Side-chain replacements in a minibinder against a Helicobacter adhesin domain-containing protein

The target is an adhesin domain-containing protein from Helicobacter, or possibly one domain of it: MQIFIPATIFQCKISKNELISKYRTLHITKEYVVFTNAKVMIKAYCNNIDLACDEINLDFCELKNLIKVGKKSGEISFFIDNIKENEAEITRKSSKEVIKGRVRTYKTYLDYNALYDNFDFYHKITLSKDFSKLSLFCNANKTIKFENNLITAKLGNARIAKQSESLENTQLNGLKIALSTNNNSMITLDTNKEATWYFKNESSPYRIMQYDLENTLDIIEMPIAL

The starting minibinder has the sequence: SKKEVKEVLKLSKEVLKLAKKRIKKEKDKDKKDKLKEIIDLAEFLIDIFDEGFAGNELAKFLSDEDIEKAISKFEEVIDELKS

Here is the predicted structure of the unmutated complex.
């Protein structure tokens, strides 16, 4: 069973604690992978997952230690050679070496589908690549403001994006949403592409979706309190 | 429960102070690694329960059992670091 996933997923920060495994798990299905660290959830649709079972849950800390990923673009591949009760045997082949090891597995994963289903009632807006570029600026104050027929993004005091949108009769009108400074969303978005954003209010998670035949990303991120 | 969240947050802050102080003096690699793990757990819980996040939908996957395990672990570590 060979698995290809975006290299950017391997750059994500994860919890290293062993008591709460659900926040250090890489959930792998036949179509996508899911990861959360309780600040962001990343669901990445992958074209090349050859999995004989419906799903597998790998310890992502152990996987990252075994597969030391240095690149920030393209795909990482590995083999799942054997699945045992509480671990999987993993092989990473590179041009220089073959690395083999064991990674813990988990029988269950959290119910992420229930979370994604809630977004059916959110306001869906396609925003230009200028809004995706907010992801280039980690640890900076980032806000999106909704004013009648205009959406604007600020980085600190600077206005860096704006887009016309009819919002006057929506629940978004008058809102100001502070985006997370979490680096995980920063690493995974393609800053040269538009994205579909889902918003409800200042205190609800927001969702960012970028579709590409090679890279489909579906991100849920928690806003910051203003 | 809200009561358990407040307790684990309080213990996380105390553990963080004690463990960060002890790790500067610790020379045994195994003990140092254990301190790093508990610091990571304390920082994780502070981050997700800090007033800095609006809405905590991703943290809702923490069960009462998860929180109780963390409280028990932190109480054990505090006792060890103070003894």
């Amino acid at each position: 069973m060979q698995i290809f996933i975006p290299a950017t997923i391997f750059q994500c920060k994860i919890s290293k604690n062993e008591l709460i495994s659900k926040y250090r798990t890489l959930h792998i299905t036949k179509e996508y992978v899911v990861f959360t660290n309780a600040k962001v959830m990343i669901k990445a649709y992958c074209n090349n997952i050859d999995l004989a079972c419906d799903e597998i849950n790998l310890d992502f800390c152990e996987l990252k230690n075994l597969i030391k990923v240095g690149k920030k673009s393209g795909e990482i591949s590995f083999f799942i050679d054997n699945i045992k009760e509480n671990e999987a045997e993993i092989t990473r082949k590179s041009s220089k070496e073959v690395i083999k090891g064991r990674v813990r597995t988990y029988k269950t994963y959290l119910d992420y589908n229930a979370l994604y289903d809630n977004f059916d009632f959110y306001h869906k807006i396609t925003l230009s690549k200028d809004f995706s570029k907010l992801s280039l600026f980690c640890n900076a104050n980032k806000t999106i403001k909704f004013e009648n027929n205009l959406i604007t993004a600020k980085l600190g005091n600077a206005r860096i994006a704006k887009q016309s949108e009819s919002l006057e009769n929506t629940q978004l009108n008058g809102l100001k949403i502070a985006l997370s400074t979490n680096n995980n969303s920063m690493i995974t978005l393609d800053t040269n592409k538009e994205a579909t954003w889902y918003f409800k209010n200042e205190s609800s998670p927001y969702r960012i979706m970028q579709y590409d035949l090679e890279n489909t990303l579906d991100i849920i991120e928690m806003p910051i309190a203003l | 429960s809200k009561k358990e969240v407040k307790e684990v947050l309080k213990l996380s802050k105390e553990v963080l102070k004690l463990a960060k102080k002890r790790i500067k003096k610790e020379k045994d690699k195994d003990k140092k690694d254990k301190l790093k793990e508990i610091i990571d757990l304390a920082e994780f819980l502070i981050d997700i329960f800090d007033e800095g996040f609006a809405g905590n939908e991703l943290a809702k996957f923490l069960s009462d059992e998860d929180i109780e395990k963390a409280i028990s672990k932190f109480e054990e570590v505090i006792d060890e670091l103070k003894s």

All structures here are predicted, and every binding outcome is computed from them rather than measured.

The first design carries D47L and is predicted to bind worse than the starting binder, which serves as the reference until a design improves on it. In the binder's second helix, Asp47 forms a salt bridge with target Lys39. Leucine still lies against the lysine but cannot pair with its charge, which probably explains the loss.

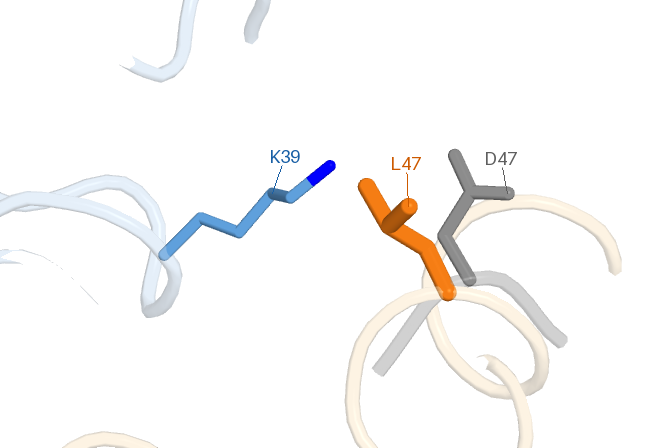
D47L beside target Lys39, with the old side chain in gray, the new one in orange and the target in blue. Only one of the repeated predictions is pictured each time, with dashes for its possible hydrogen bonds; the text goes by what most predictions agree on, which may be fewer bonds.

Computationally, the binder carrying D47W binds less favorably than the reference. It cannot be placed reliably on the target, so its contacts are unknown. Tryptophan, like leucine, is uncharged, which suggests that hydrophobic bulk is a poor substitute for the carboxylate.

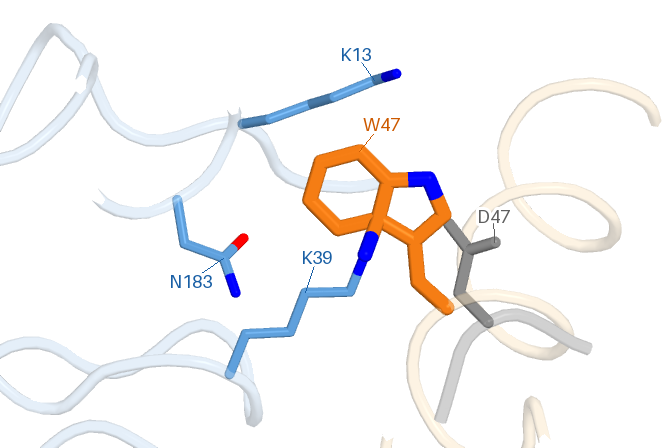
D47W with target Lys13, Lys39 and Asn183.

It would seem that G52L and G55T together leave predicted affinity about where it was. In the binder loop between the second and third helices, Gly52 only grazes target Ala225, whereas Leu52 rests on target Met222. Thr55 brushes target Ser203 and Met222, where glycine has no steady partner. The added contacts bring no evident benefit, and neither replacement is kept.

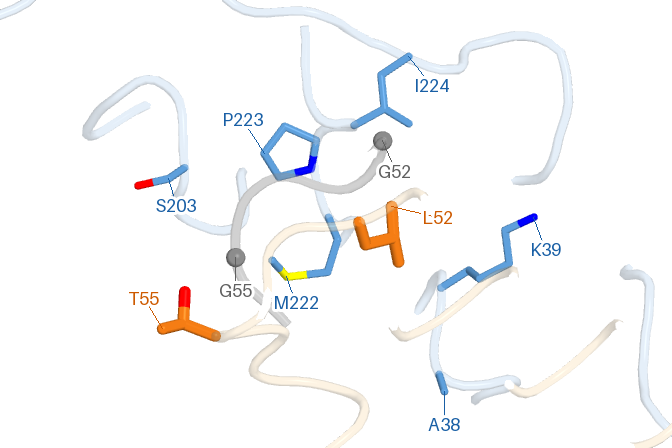
G52L and G55T near target Ser203, Met222 and Ile224, with the old binder laid onto the new pose.

Against the reference, G55L with L62V likely loses on predicted binding. Binder Leu55 only skims target Ser203 and Met222. Just after the binder's third helix, Leu62 touches target Ile20 and Tyr23 and has a backbone hydrogen bond with the latter, while the shorter valine keeps only the Tyr23 packing. This may be the costlier change, although the two are not separated.

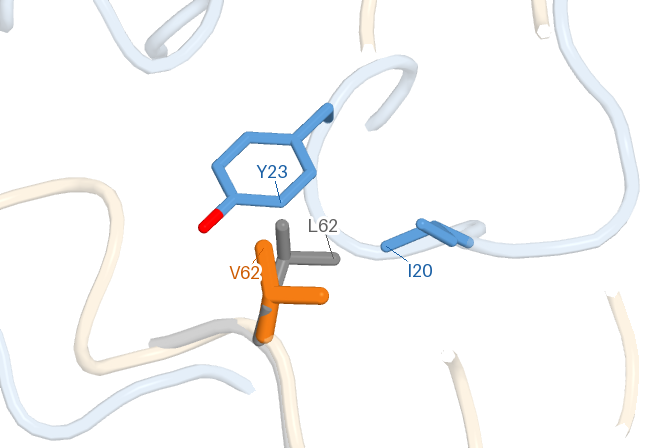
L62V with target Ile20 and Tyr23.

For L62S alone, the prediction is weaker binding than the reference. No dependable bound arrangement emerges. Both serine and valine offer less nonpolar surface than leucine, so this position may need enough of it to span target Ile20 and Tyr23.

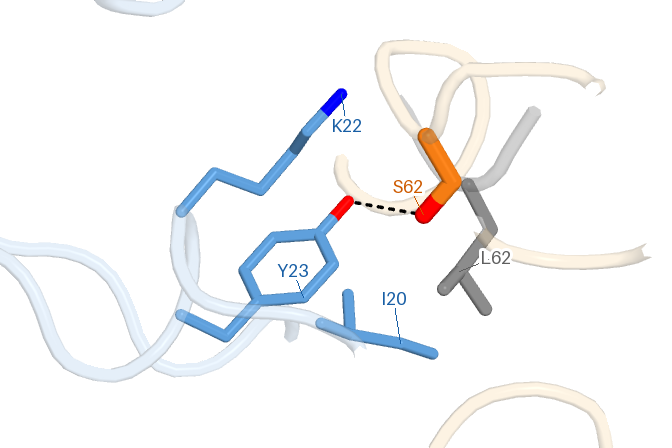
L62S with target Ile20, Lys22 and Tyr23.

In computed binding, the design carrying L58I and F61Y compares very unfavorably with the reference. In the binder's third helix, Leu58 nestles among target Ala38, Lys39, Val40, Met41 and Met222, while Phe61 covers target Leu110, Asp111 and Leu115. The variant's placement is uncertain. Branching nearer the backbone, an added hydroxyl, or both may disturb this largely nonpolar fit.

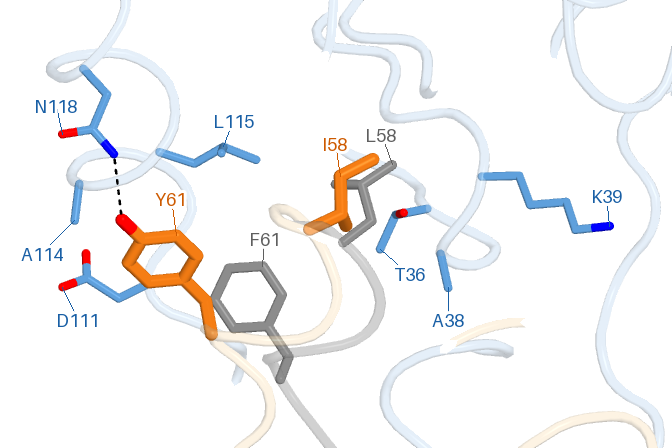
L58I and F61Y with target residues including Ala38, Lys39, Asp111 and Leu115.

E37K with F53Y would seem to leave predicted affinity higher. In the binder's second helix, Glu37 scarcely meets the like-charged target Glu18, whereas Lys37 forms a salt bridge with it and a backbone hydrogen bond with target Asn17. In the binder loop, Tyr53 keeps the phenylalanine's contact with target Met222 and also reaches target Lys39 and Ile224. Either change could be responsible, and both pass into the new reference.

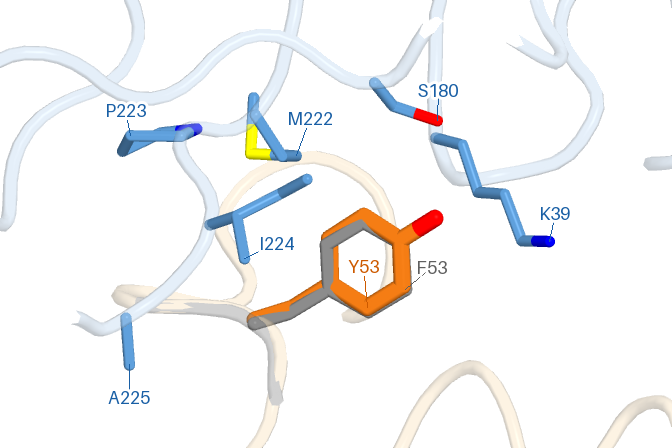
F53Y with target residues including Lys39, Met222 and Ile224.

Against this reference, Y53H with F61Y is expected to lose heavily on binding. Its new contacts cannot be assigned with confidence. Histidine offers a smaller, more polar ring to target Met222 and Ile224. F61Y again accompanies a large loss, which casts suspicion on a hydroxyl near target Leu110 and Leu115 without isolating its effect.

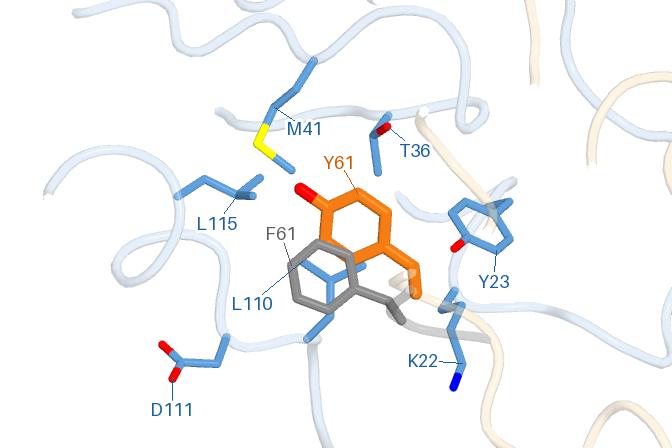
F61Y near target Leu110, Asp111 and Leu115, with the variant laid onto the earlier design's pose.

Pairing L58I with D66Y gives far worse predicted binding than the reference. Tyrosine cannot make the salt bridge that joins Asp66, in the binder's fourth helix, to target Lys22, and isoleucine may fit poorly beside target Val40 and Met41. With no trustworthy model of the complex, both explanations remain inferences.

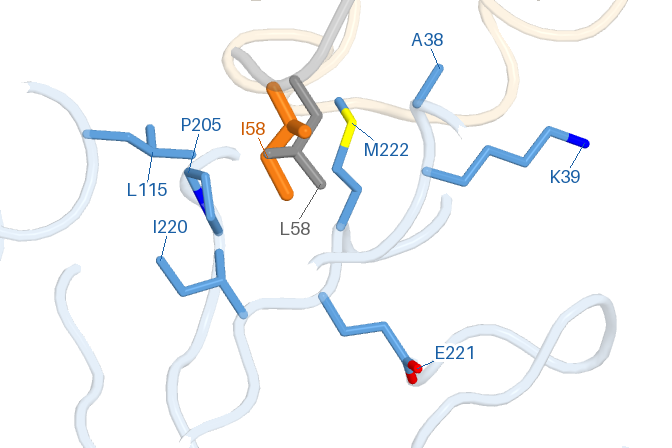
L58I with target residues including Ala38, Lys39, Ile220 and Met222.

Computationally, the binder carrying F44H and L58N binds much less favorably than the reference. Phe44, in its second helix, ordinarily lies against target Tyr23 and Ala38, beside the patch that holds binder Leu58. The variant has no well-defined placement, but both replacements put polar groups at hydrophobic contacts, where shedding water is presumably costly.

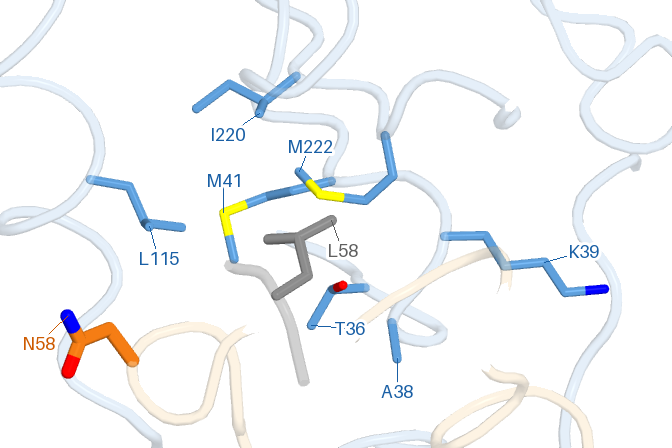
L58N near target Ala38, Met41 and Met222, with the variant laid onto the earlier design's pose.

It would seem that G52K raises predicted affinity. In the reference, binder Gly52 shares a backbone-to-backbone hydrogen bond with target Ala225, and lysine simply preserves it. The contacts therefore do not explain the gain. This design becomes the reference.

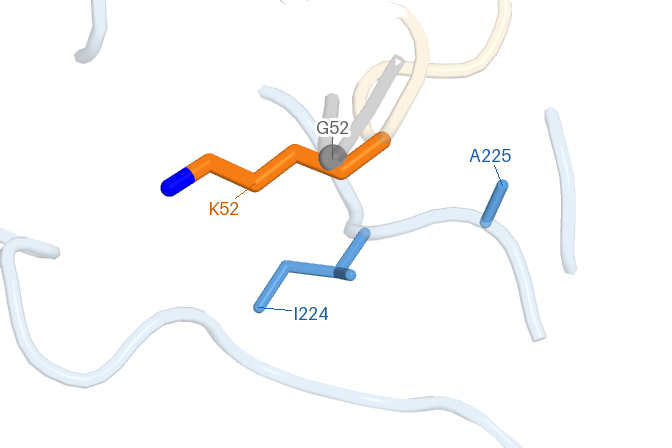
G52K with target Ile224 and Ala225.

Against the updated reference, F44E with F61P likely loses by a wide margin on modelled binding. Binder Glu44 leaves target Tyr23 and Ala38 for Ser15, Asn17 and Ile20, hydrogen bonding to the serine. Binder Pro61 retains a backbone hydrogen bond with target Lys22 and contact with Leu110, but gives up Asp111 and Leu115. The salt bridge from binder Lys37 to target Glu18 also disappears. The contacts gained apparently cannot make up for the aromatic packing, and proline may also strain the helix.

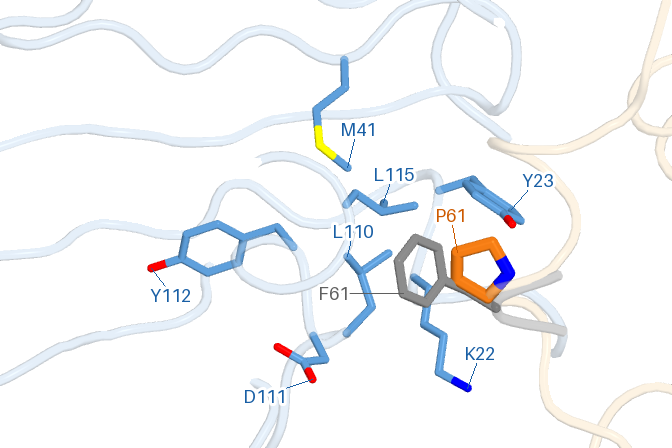
F61P with target residues including Lys22, Leu110, Asp111 and Leu115.

For A54L with K69E, the prediction is far weaker binding than the reference. Ala54, in the binder loop, sits against target Ser203 and Ala225, and Lys69, in the fourth helix, against target Leu19. The variant's position on the target is unresolved. A branched side chain may suit the loop poorly, or the new negative charge may be unwelcome so close to target Glu18.

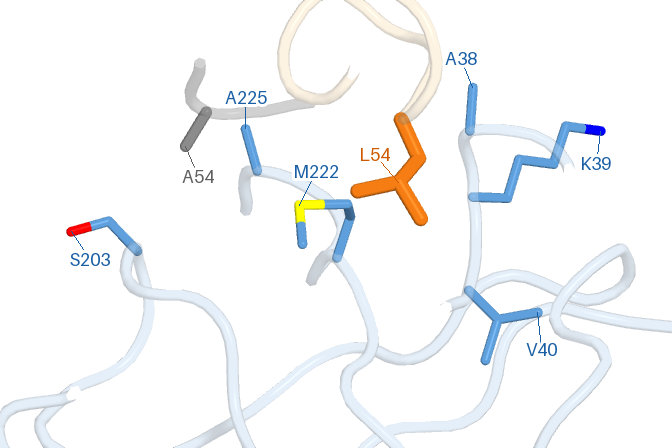
A54L near target Ser203, Met222 and Ala225, with the variant laid onto the earlier design's pose.

In computed binding, the design carrying E57P compares unfavorably with the reference. Glu57, in the binder's third helix, leans on target Pro205 and Met222, and proline trades Met222 for target Leu115. In the adjacent binder loop, Lys52 loses its hydrogen bond with target Ala225 and Ala54 its contact with target Ser203, while binder Asp40 loses its bond to the backbone of target Asn17. Proline's rigid backbone may shift how the binder is seated.

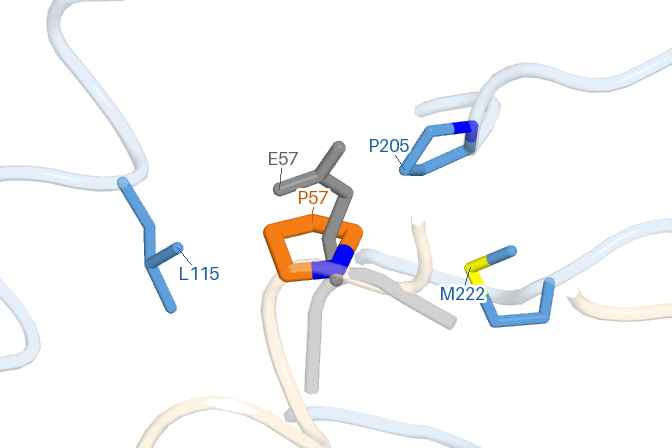
E57P with target Leu115, Pro205 and Met222.

A54R with K69N would seem to leave predicted affinity higher, and both replacements are kept. Binder Arg54 and Asn69 have the same target partners as their predecessors, Ser203 and Ala225 for the first and Leu19 for the second, so these contacts explain little. Binder Lys52 does gain packing against target Ile224. Because arginine is accommodated, size alone at position 54 is unlikely to account for the loss with A54L and K69E.

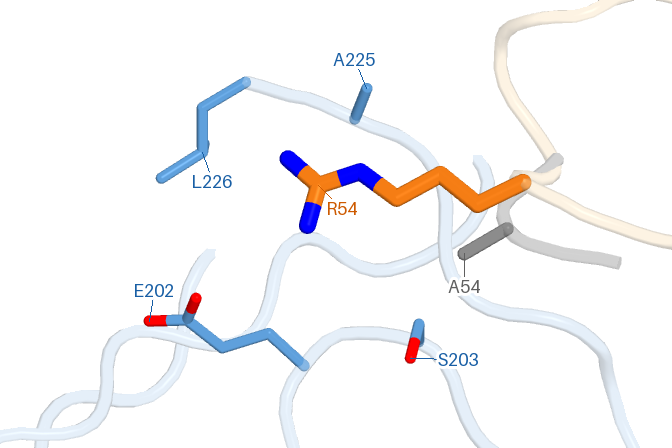
A54R with target Glu202, Ser203, Ala225 and Leu226.

This last design is the best overall and is predicted to bind far better than the starting binder, with a confidently modelled interface. It carries E37K, G52K, F53Y, A54R and K69N: SKKEVKEVLKLSKEVLKLAKKRIKKEKDKDKKDKLKKIIDLAEFLIDIFDEKYRGNELAKFLSDEDIENAISKFEEVIDELKS

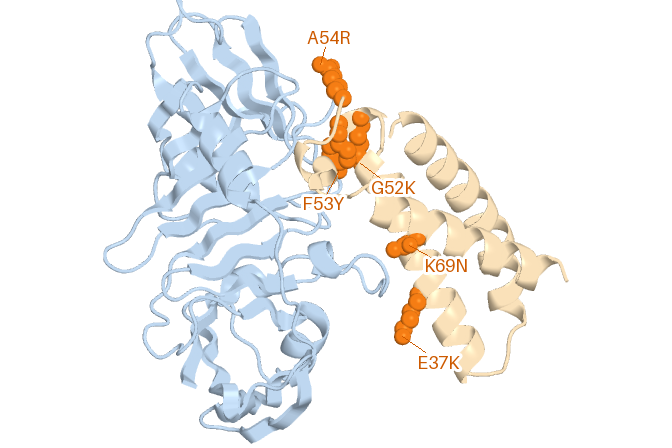
The whole final complex, with the target in pale blue, the binder in pale orange and the side chains that differ from the start as orange spheres.

The predictions favor a binder that keeps a hydrophobic center: Phe44 against target Tyr23 and Ala38, Leu58 against target Val40, Met41 and Met222, Phe61 over target Leu110 and Leu115, and Leu62 across target Ile20 and Tyr23. Around it they favor complementary charges, with binder Asp47, Lys37 and Asp66 facing target Lys39, Glu18 and Lys22 respectively, although only Asp47 is tested alone. Binder Asp40 and Leu41, never replaced, hold the target loop from Ser15 to Ile20.

The most room for improvement appears in the binder loop facing the target's C-terminal residues, where the preferred combination is lysine at 52, tyrosine at 53 and arginine at 54, the last accompanied by a neutral asparagine at 69. The predictions disfavor hydrophobic residues at binder position 47, smaller ones at 62 and proline in the third helix. On the evidence of paired replacements only, they also disfavor polar residues at 44 or 58, isoleucine at 58 and tyrosine at 61.